The site on this target, a DNA-binding protein from Thermotogae (possibly a single domain of it), posed a problem of mixed chemistry. Acidic and basic side chains lay among aromatic rings, on a surface built from helix, strands and loops. A binder had to cover greasy patches while replacing the water it stripped from nearby polar groups.

Target sequence: MIYRETDDILFVRLDNHEDFYESLQKVLVDTGTKSGIVINGIGMLRDFELGWFNIQCTRYEKKRYSMPHELLSLQGNIALKNGEIFIHLHASLAGPSNEAFGGHLFGGAVCNTAEIFILKTPGLSLKRGEGELFNPLI

Starting nanobody (VHH) sequence: QVQLVESGGGLVQAGGSLRLSCVVSGSTSSSYRVGWYRQAPGKQRELVAAIGGAGSTEYVDSVKGRFTISKDNAKKTVYLQMNSLKPEDTADYFCNLRSYHSDEDNVWGQGTQVTVSS

Here is the predicted structure of the unmutated complex.
């Protein structure tokens, strides 16, 4: 991977075969980015996992996708949870038919590239609190 | 569903070595990390080292060059090799598994005591 930053913006390029979350986490640690907004991300993912929170069962229902898909959108936030970086992302993806689908991104490997822009928000000091069903931003 | 069992703590003289083990059982999400934390009496629990599922590592400055985190996927075990131990390394050591991205996996072991005598 590579990254470049301004006072406010962090650009991240993840490269082919890199683990999406582990590589992104490393950049956030290296840059000290503990609070932020993932503005966008495009590229391709493979071996990725999407989830939908089933409110009846109070758990995520997850599905794994082995084949490469276009990453059409990536959005979410970065906050501290118990003093450590927590990355909350939703993604939209499309395969060969160009039908889009998405969900909570649980993981994946980069196929070809992933190009991600992050707005750093240190003045907000985003944190995850405790809730009944999930840990909300506070 | 996920359970963590630590072992390998004990009494050792300063300059000595210990290897801690954390056995992970149950199913995990596809992206997670396992961390070793320590807590000295009257202190807050602090991160020591962490390792991701694909093998990326993180260390706190006070242990860099002395401690090594590693894993054996076949044994579902995460190791903390602690070399050149100092009396200030005396603490309860805890293994933690958590997700980068969801609240579903955040599990602690029961801990293992490390005592470094001067």
């Amino acid at each position: 991977m590579i990254y470049r930053e301004t006072d406010d913006i962090l650009f991240v390029r993840l490269d082919n075969h890199e683990d999406f979350y582990e590589s992104l986490q490393k950049v956030l640690v290296d840059t000290g980015t503990k609070s932020g907004i993932v503005i966008n991300g495009i590229g391709m993912l493979r071996d990725f996992e999407l989830g939908w929170f089933n409110i009846q069962c109070t758990r995520y229902e997850k599905k794994r996708y082995s084949m490469p898909h276009e990453l059409l959108s990536l959005q979410g936030n970065i906050a501290l949870k118990n003093g450590e970086i927590f990355i909350h992302l939703h993604a939209s993806l499309a395969g060969p038919s160009n039908e889009a689908f998405g969900g909570h991104l649980f993981g994946g490997a980069v196929c070809n590239t992933a190009e991600i822009f992050i707005l750093k928000t240190p003045g907000l000091s985003l944190k995850r609190g405790e809730g009944e069903l999930f840990n909300p931003l506070i | 569903q996920v359970q963590l069992v630590e072992s390998g703590g004990g009494l050792v003289q300063a300059g000595g070595s210990l290897r801690l083990s954390c056995v992970v059982s149950g199913s995990t999400s596809s992206s997670y990390r396992v961390g070793w934390y320590r807590q000295a009496p009257g202190k807050q629990r602090e991160l020591v080292a962490a390792i991701g599922g694909a093998g990326s590592t993180e260390y706190v400055d006070s242990v860099k060059g002395r401690f090594t985190i590693s894993k054996d996927n076949a044994k579902k075990t995460v190791y903390l090799q602690m070399n050149s131990l100092k009396p200030e390394d005396t603490a309860d050591y805890f293994c933690n598994l958590r997700s980068y991205h969801s609240d579903e996996d955040n599990v602690w072991g029961q801990g293992t005591q490390v005592t470094v005598s001067s």

All structures were modelled, and every verdict on binding was a prediction drawn from those models, not a measurement. Residues were numbered sequentially along each chain, without an antibody scheme. Each design changed the binder's current lead, initially the starting nanobody, and was compared with it.

## Design 1, in CDR3

D103G scored far below the starting nanobody. The binder's aspartate had formed a salt bridge with target K81 and hydrogen bonds with target N135. Glycine had no side chain to do either job, and no reliable complex emerged. The carboxylate probably anchored this part of the loop, although glycine's added flexibility may also have cost something.

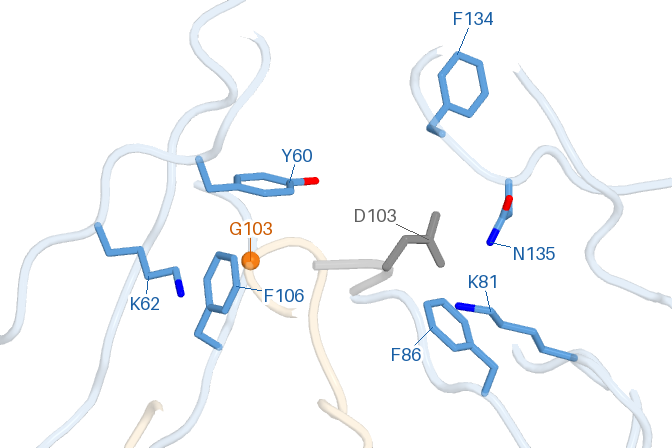
D103G laid onto the earlier pose near target K81 and N135, with the old side chain gray, the new residue orange and target residues blue. These views use one predicted model apiece and draw its polar contacts as dashes; a bond that most other predictions lack is treated as absent in the text.

## Design 2, in CDR2 and CDR3

G55Y+R98E was strongly disfavored by the calculation, which could not place the binder with confidence. Binder G55 had hydrogen-bonded through its backbone to target E22, while binder R98 grazed target E84. Tyrosine may have crowded the loop, or the new glutamate may have repelled E84.

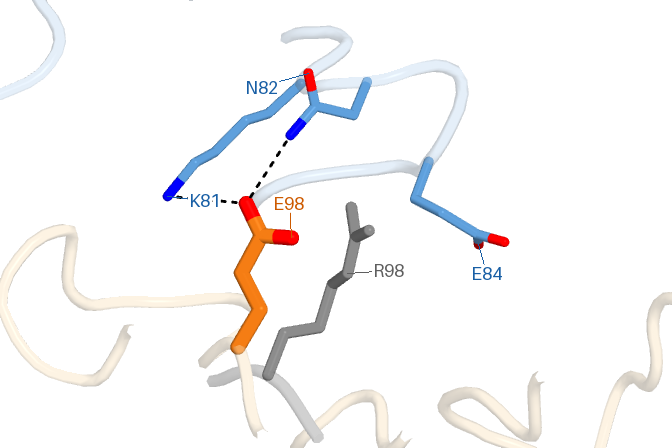
R98E beside target K81, N82 and E84.

## Design 3, in CDR1 and CDR3

With S31K+D103Q, the nanobody ranked much lower and its placement was uncertain. Binder S31 had rested against target Y21, where lysine would need more room. Glutamine could still form hydrogen bonds, but lacked the charge to pair with target K81. That fitted design 1, though the lysine could equally have been responsible.

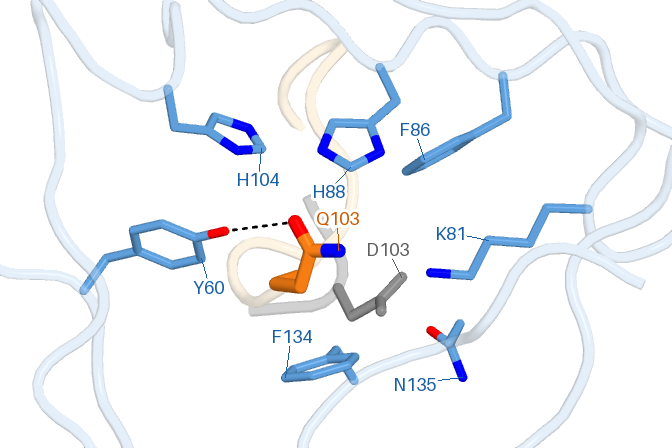
D103Q near target K81, F86 and N135.

## Design 4, in CDR3

R98S+Y100M was expected to reduce affinity sharply, and gave no dependable model. Binder Y100 had lain against target Y21, E22 and Q25, its backbone hydrogen-bonded to that of target I87. Flexible methionine may have replaced the flat ring poorly, while serine also removed a positive charge near target E84.

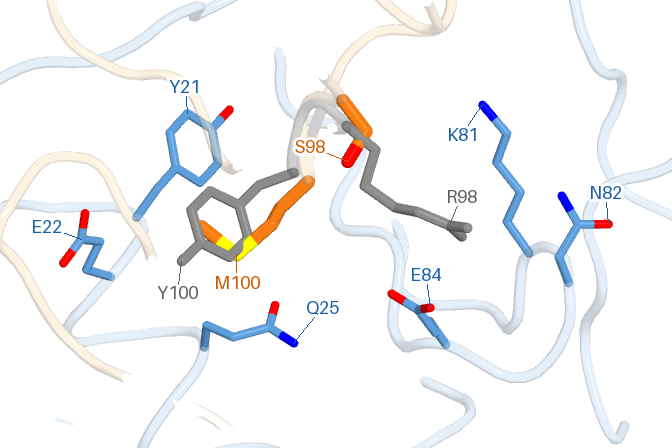
R98S+Y100M among target Y21, E22, Q25 and E84.

## Design 5, in CDR2

S56K ranked lower than the current lead. Both the backbone and hydroxyl of binder S56 had hydrogen-bonded to target E22. Lysine might seem a natural partner for glutamate, yet no convincing pose was found. Its long side chain may have carried the charge toward target K26 instead.

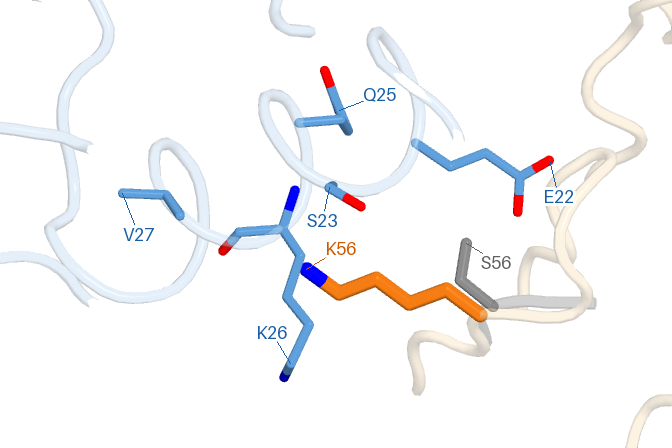
S56K laid onto the earlier pose near target E22 and K26.

## Design 6, in CDR1 and CDR2

S31G+A54K was predicted to improve binding, and became the current lead. Where serine had touched target Y21, binder G31 made a backbone-to-backbone hydrogen bond with target F106. Binder K54 kept the backbone bond to target E22 and settled against D19 and E22, acidic neighbors that plausibly suited it.

Binder S29, S30 and H101 also gained hydrogen bonds to target K62, R64 and H104, respectively. Neither change could be credited alone.

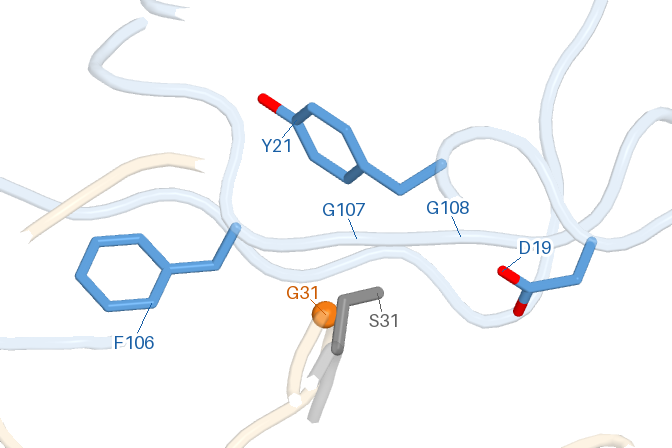
S31G beside target Y21, F106 and G107.

## Design 7, in CDR1

The calculation heavily disfavored S29D+R33L and produced no trustworthy complex. Binder S29 had hydrogen-bonded to target K62 and touched F106, and binder R33 had formed a salt bridge with target E84. Aspartate could in principle pair with K62, but leucine could not compensate E84's charge, making the lost bridge a plausible cause.

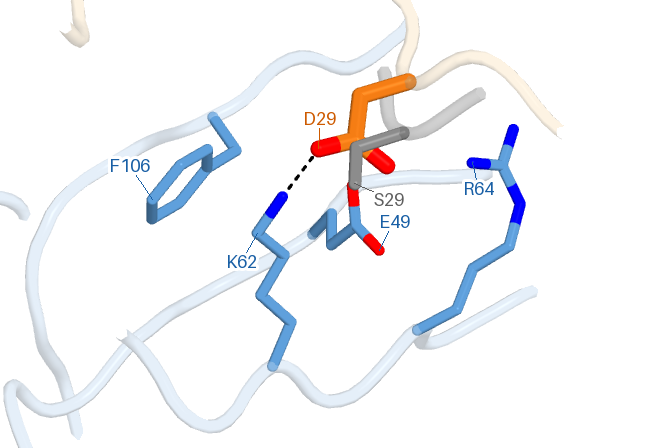
S29D near target K62, R64 and F106.

## Design 8, in CDR3

Y100T+S102D scored well below the current lead, with the binding mode unresolved. Threonine was probably too short to cover the target's Y21, E22 and Q25 as tyrosine had. Binder S102 had only brushed target Y60, F86, H104 and F106, a ring-lined spot where a carboxylate might be costly to bury.

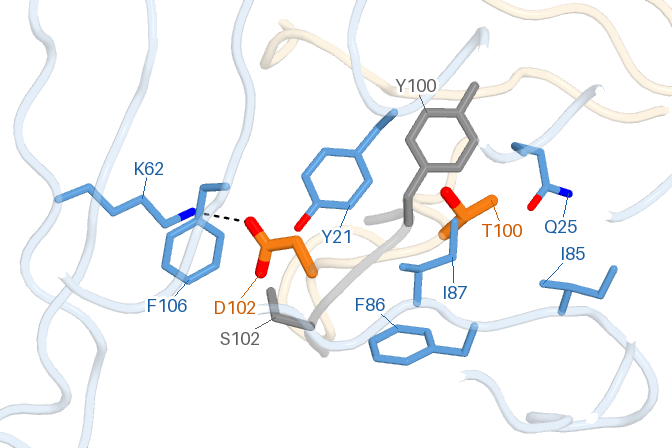
Y100T+S102D near target Y21, Q25, F86 and F106.

## Design 9, in CDR2 and CDR3

For G52R+S102E, the prediction was severely impaired binding and no credible pose. Binder G52 had made only glancing contact with target E22, and may have had no room for arginine despite the complementary charge. Glutamate at binder position 102 again put an acid beside the target's aromatic rings. Either could explain the result.

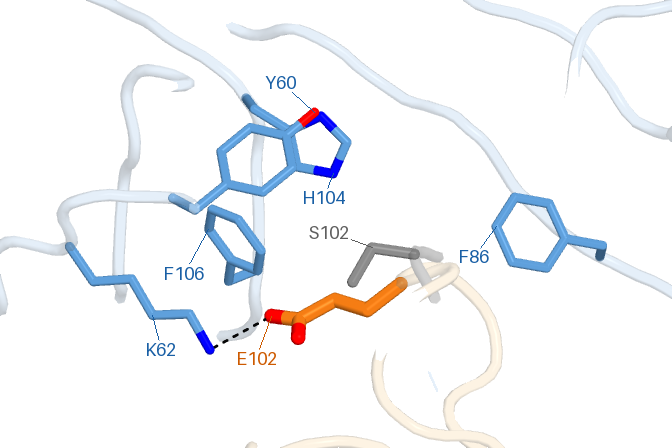
S102E among target Y60, F86, H104 and F106.

## Design 10, in CDR3

Y100R ranked far lower, and the calculation could not settle on a pose. This change isolated the binder's tyrosine: even a large side chain able to pair with target E22 did not replace it. Together with the methionine and threonine designs, it suggested that the ring's fit against target Y21, E22 and Q25 mattered.

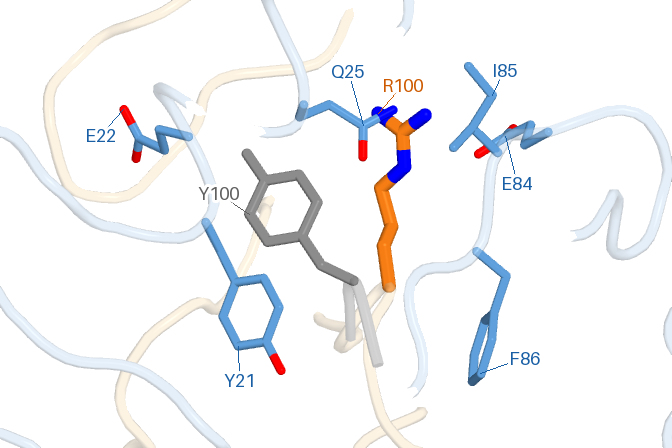
Y100R near target Y21, E22 and Q25.

## Design 11, in CDR2

G53L+S56I was expected to enhance affinity greatly, and both changes were carried forward. Both binder positions kept their backbone hydrogen bonds to target E22. Binder I56 gave up serine's hydroxyl bond but lay against target E22 and K26, probably covering their hydrocarbon stems without the charge that lysine had brought. Binder L53 showed no new contact, and its share of the gain was unknown.

Elsewhere, binder S30 traded target E49 for hydrogen bonds to D19 and the G108 backbone. Target K62 lost its bond to binder S29 but gained a salt bridge with binder D105.

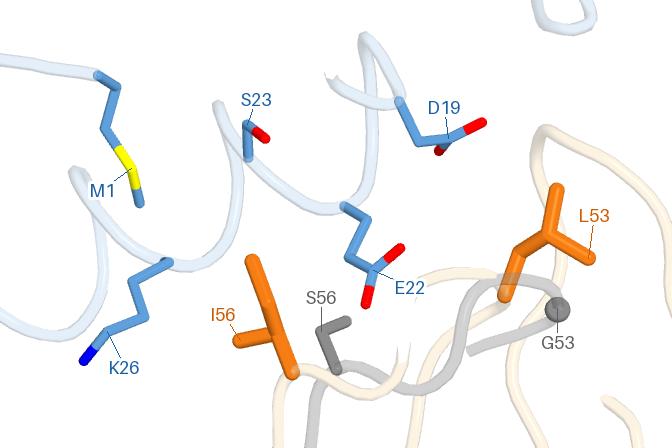
G53L+S56I near target D19, E22 and K26.

## Design 12, in CDR3

H101T scored above the current lead and replaced it. Like histidine, threonine nestled against target Y21 and F106 and hydrogen-bonded to H104. It dropped the bond to the F106 backbone, but added bonds to target Y21 and the I87 backbone, and bound H104 through its own backbone too. A compact hydroxyl-bearing side chain seemed to fit these partners better. Binder Y32 also gained a hydrogen bond to target K62.

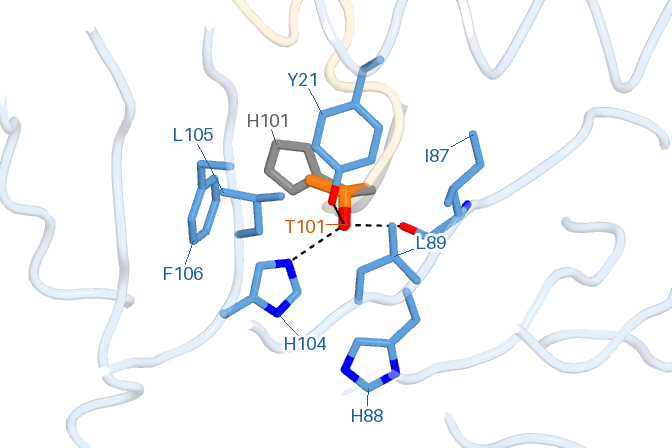
H101T among target Y21, I87, H104 and F106.

## Design 13, in CDR1 and CDR2

G31L+K54N was strongly disfavored. Binder G31 by then only skimmed the target, and leucine added contact with target G107, but neighboring binder S30 lost its hold on target D19, G107 and G108. Binder N54 retained the backbone bond to target E22 without lysine's packing or charge. Leucine may have displaced CDR1, though the two effects were not separable.

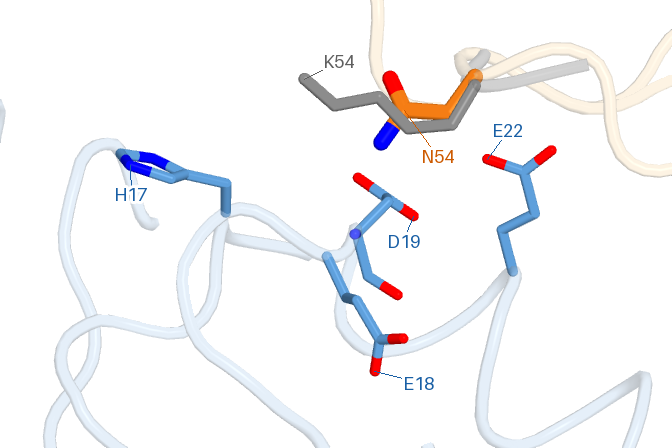
K54N near target D19 and E22.

## Design 14, in CDR1 and CDR3

A large drop in affinity was predicted for G31N+D103W. Binder N31 hydrogen-bonded to the target's F106 backbone, but binder S30 lost the same contacts again. Binder W103 spread across target Y60, F86, H88, F134 and N135, forfeiting the K81 salt bridge and N135 hydrogen bond. The broader contact apparently did not repay the polar losses in the two loops.

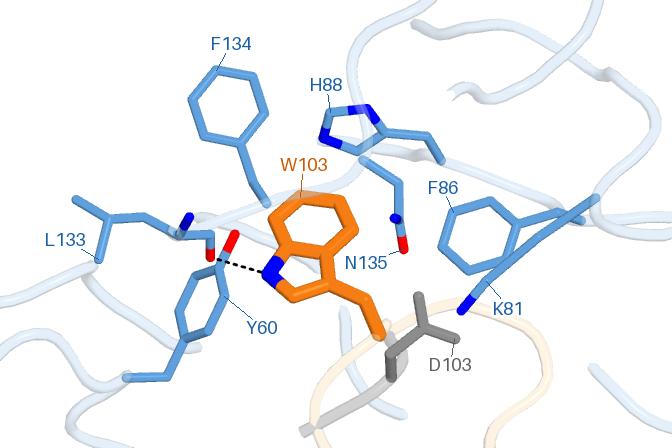
D103W among target Y60, K81, F86 and N135.

## Design 15, in CDR3

S102M+E104V scored below the current lead. Binder M102 reached beyond target F106 to Y60 and H104. However, binder V104 made no lasting contact, whereas glutamate had formed a salt bridge with target K62 and a hydrogen bond to the Y60 backbone. Binder T101 also lost bonds, and binder D103 came near the like-charged target E130. These costs probably outweighed the added packing.

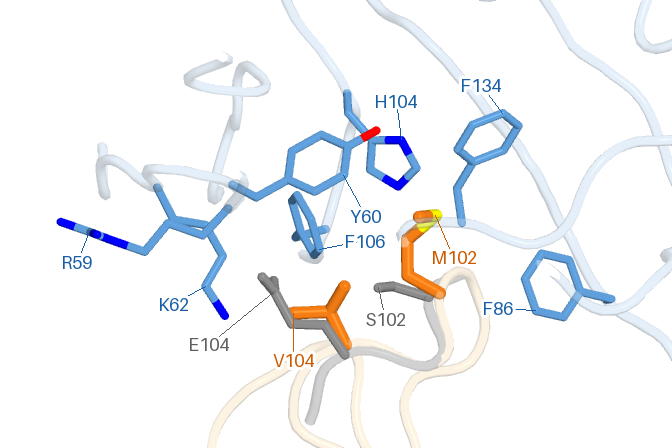
S102M+E104V near target Y60, K62 and F106.

## Design 16, in CDR3

T101I was predicted to impair binding markedly. Isoleucine preserved the packing against target Y21 and F106 and the backbone bond to H104, but lost the side-chain hydrogen bonds to target Y21, H104 and I87. Binder S30 and Y32 lost contacts as well. Since both threonine and isoleucine branch at the beta carbon, the comparison pointed to the hydroxyl, although extra bulk may have contributed.

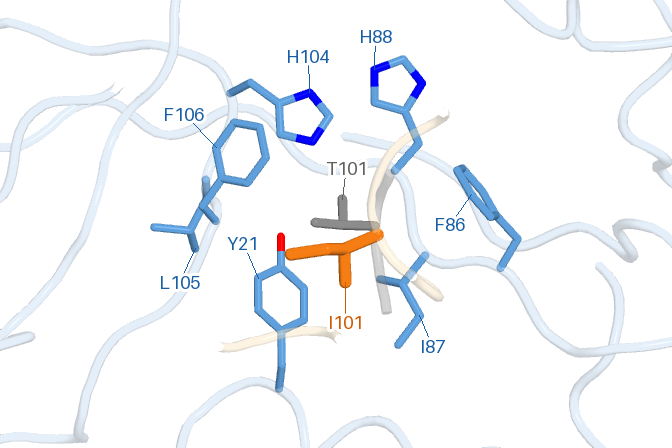
T101I among target Y21, I87, H104 and F106.

## Design 17, in CDR1 and CDR2

G31E+I56Y ranked far below the current lead. Binder E31 pressed against target Y21, F106 and G107, and binder Y56 added target Q25 to isoleucine's contacts. Yet binder S30 returned to target E49, abandoning D19, G107 and G108. This resembled the other replacements of G31, suggesting that a side chain there disturbed CDR1, while tyrosine's own effect remained unknown.

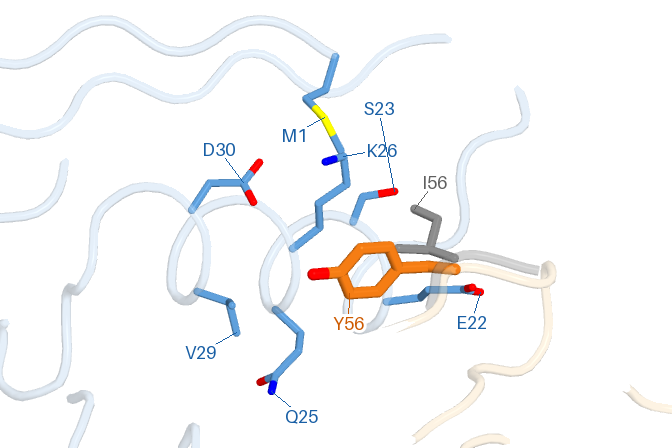
I56Y near target E22, Q25 and K26.

## What the predictions favored

Design 12 was the best overall. It carried S31G+G53L+A54K+S56I+H101T, ranked far higher than the starting nanobody, and had a confidently modelled interface.

Final sequence: QVQLVESGGGLVQAGGSLRLSCVVSGSTSSGYRVGWYRQAPGKQRELVAAIGLKGITEYVDSVKGRFTISKDNAKKTVYLQMNSLKPEDTADYFCNLRSYTSDEDNVWGQGTQVTVSS

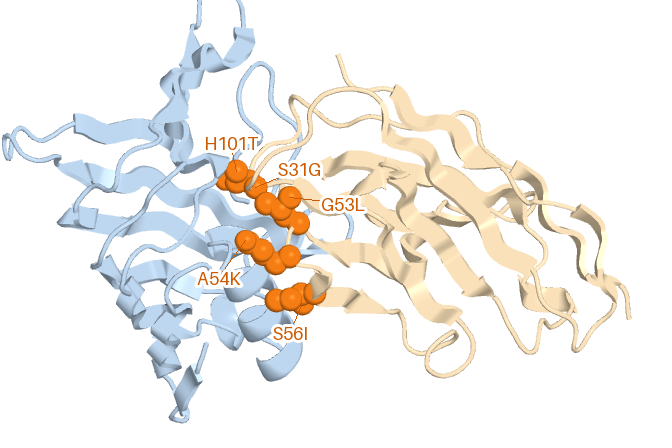
The final complex, with the target pale blue, the binder pale orange and side chains differing from the start as orange spheres.

At the center, the predictions favored tyrosine at binder position 100, against target Y21, E22 and Q25, and a small hydrogen-bonding threonine at 101. Around them they favored matched charges: binder D103 with target K81, binder E104 and D105 with target K62, and binder R33 and R98 with target E84. Of these, only D103 was changed alone.

In CDR2, the favored arrangement held target E22 with the backbone of binder residues 53 to 56, with leucine at 53, lysine at 54 and a hydrophobic isoleucine at 56. In CDR1, it paired glycine at 31 with S30 bonded to target D19 and G108. The support for these choices came from paired changes.

The predictions argued against removing the acid at binder position 103, replacing the ring at 100, a purely hydrophobic residue at 101 and lysine at 56. Less certainly, they disfavored larger residues at 31 and acids at 102. Added bulk tended to fare poorly whenever it came with the loss of existing hydrogen bonds or salt bridges that nothing replaced.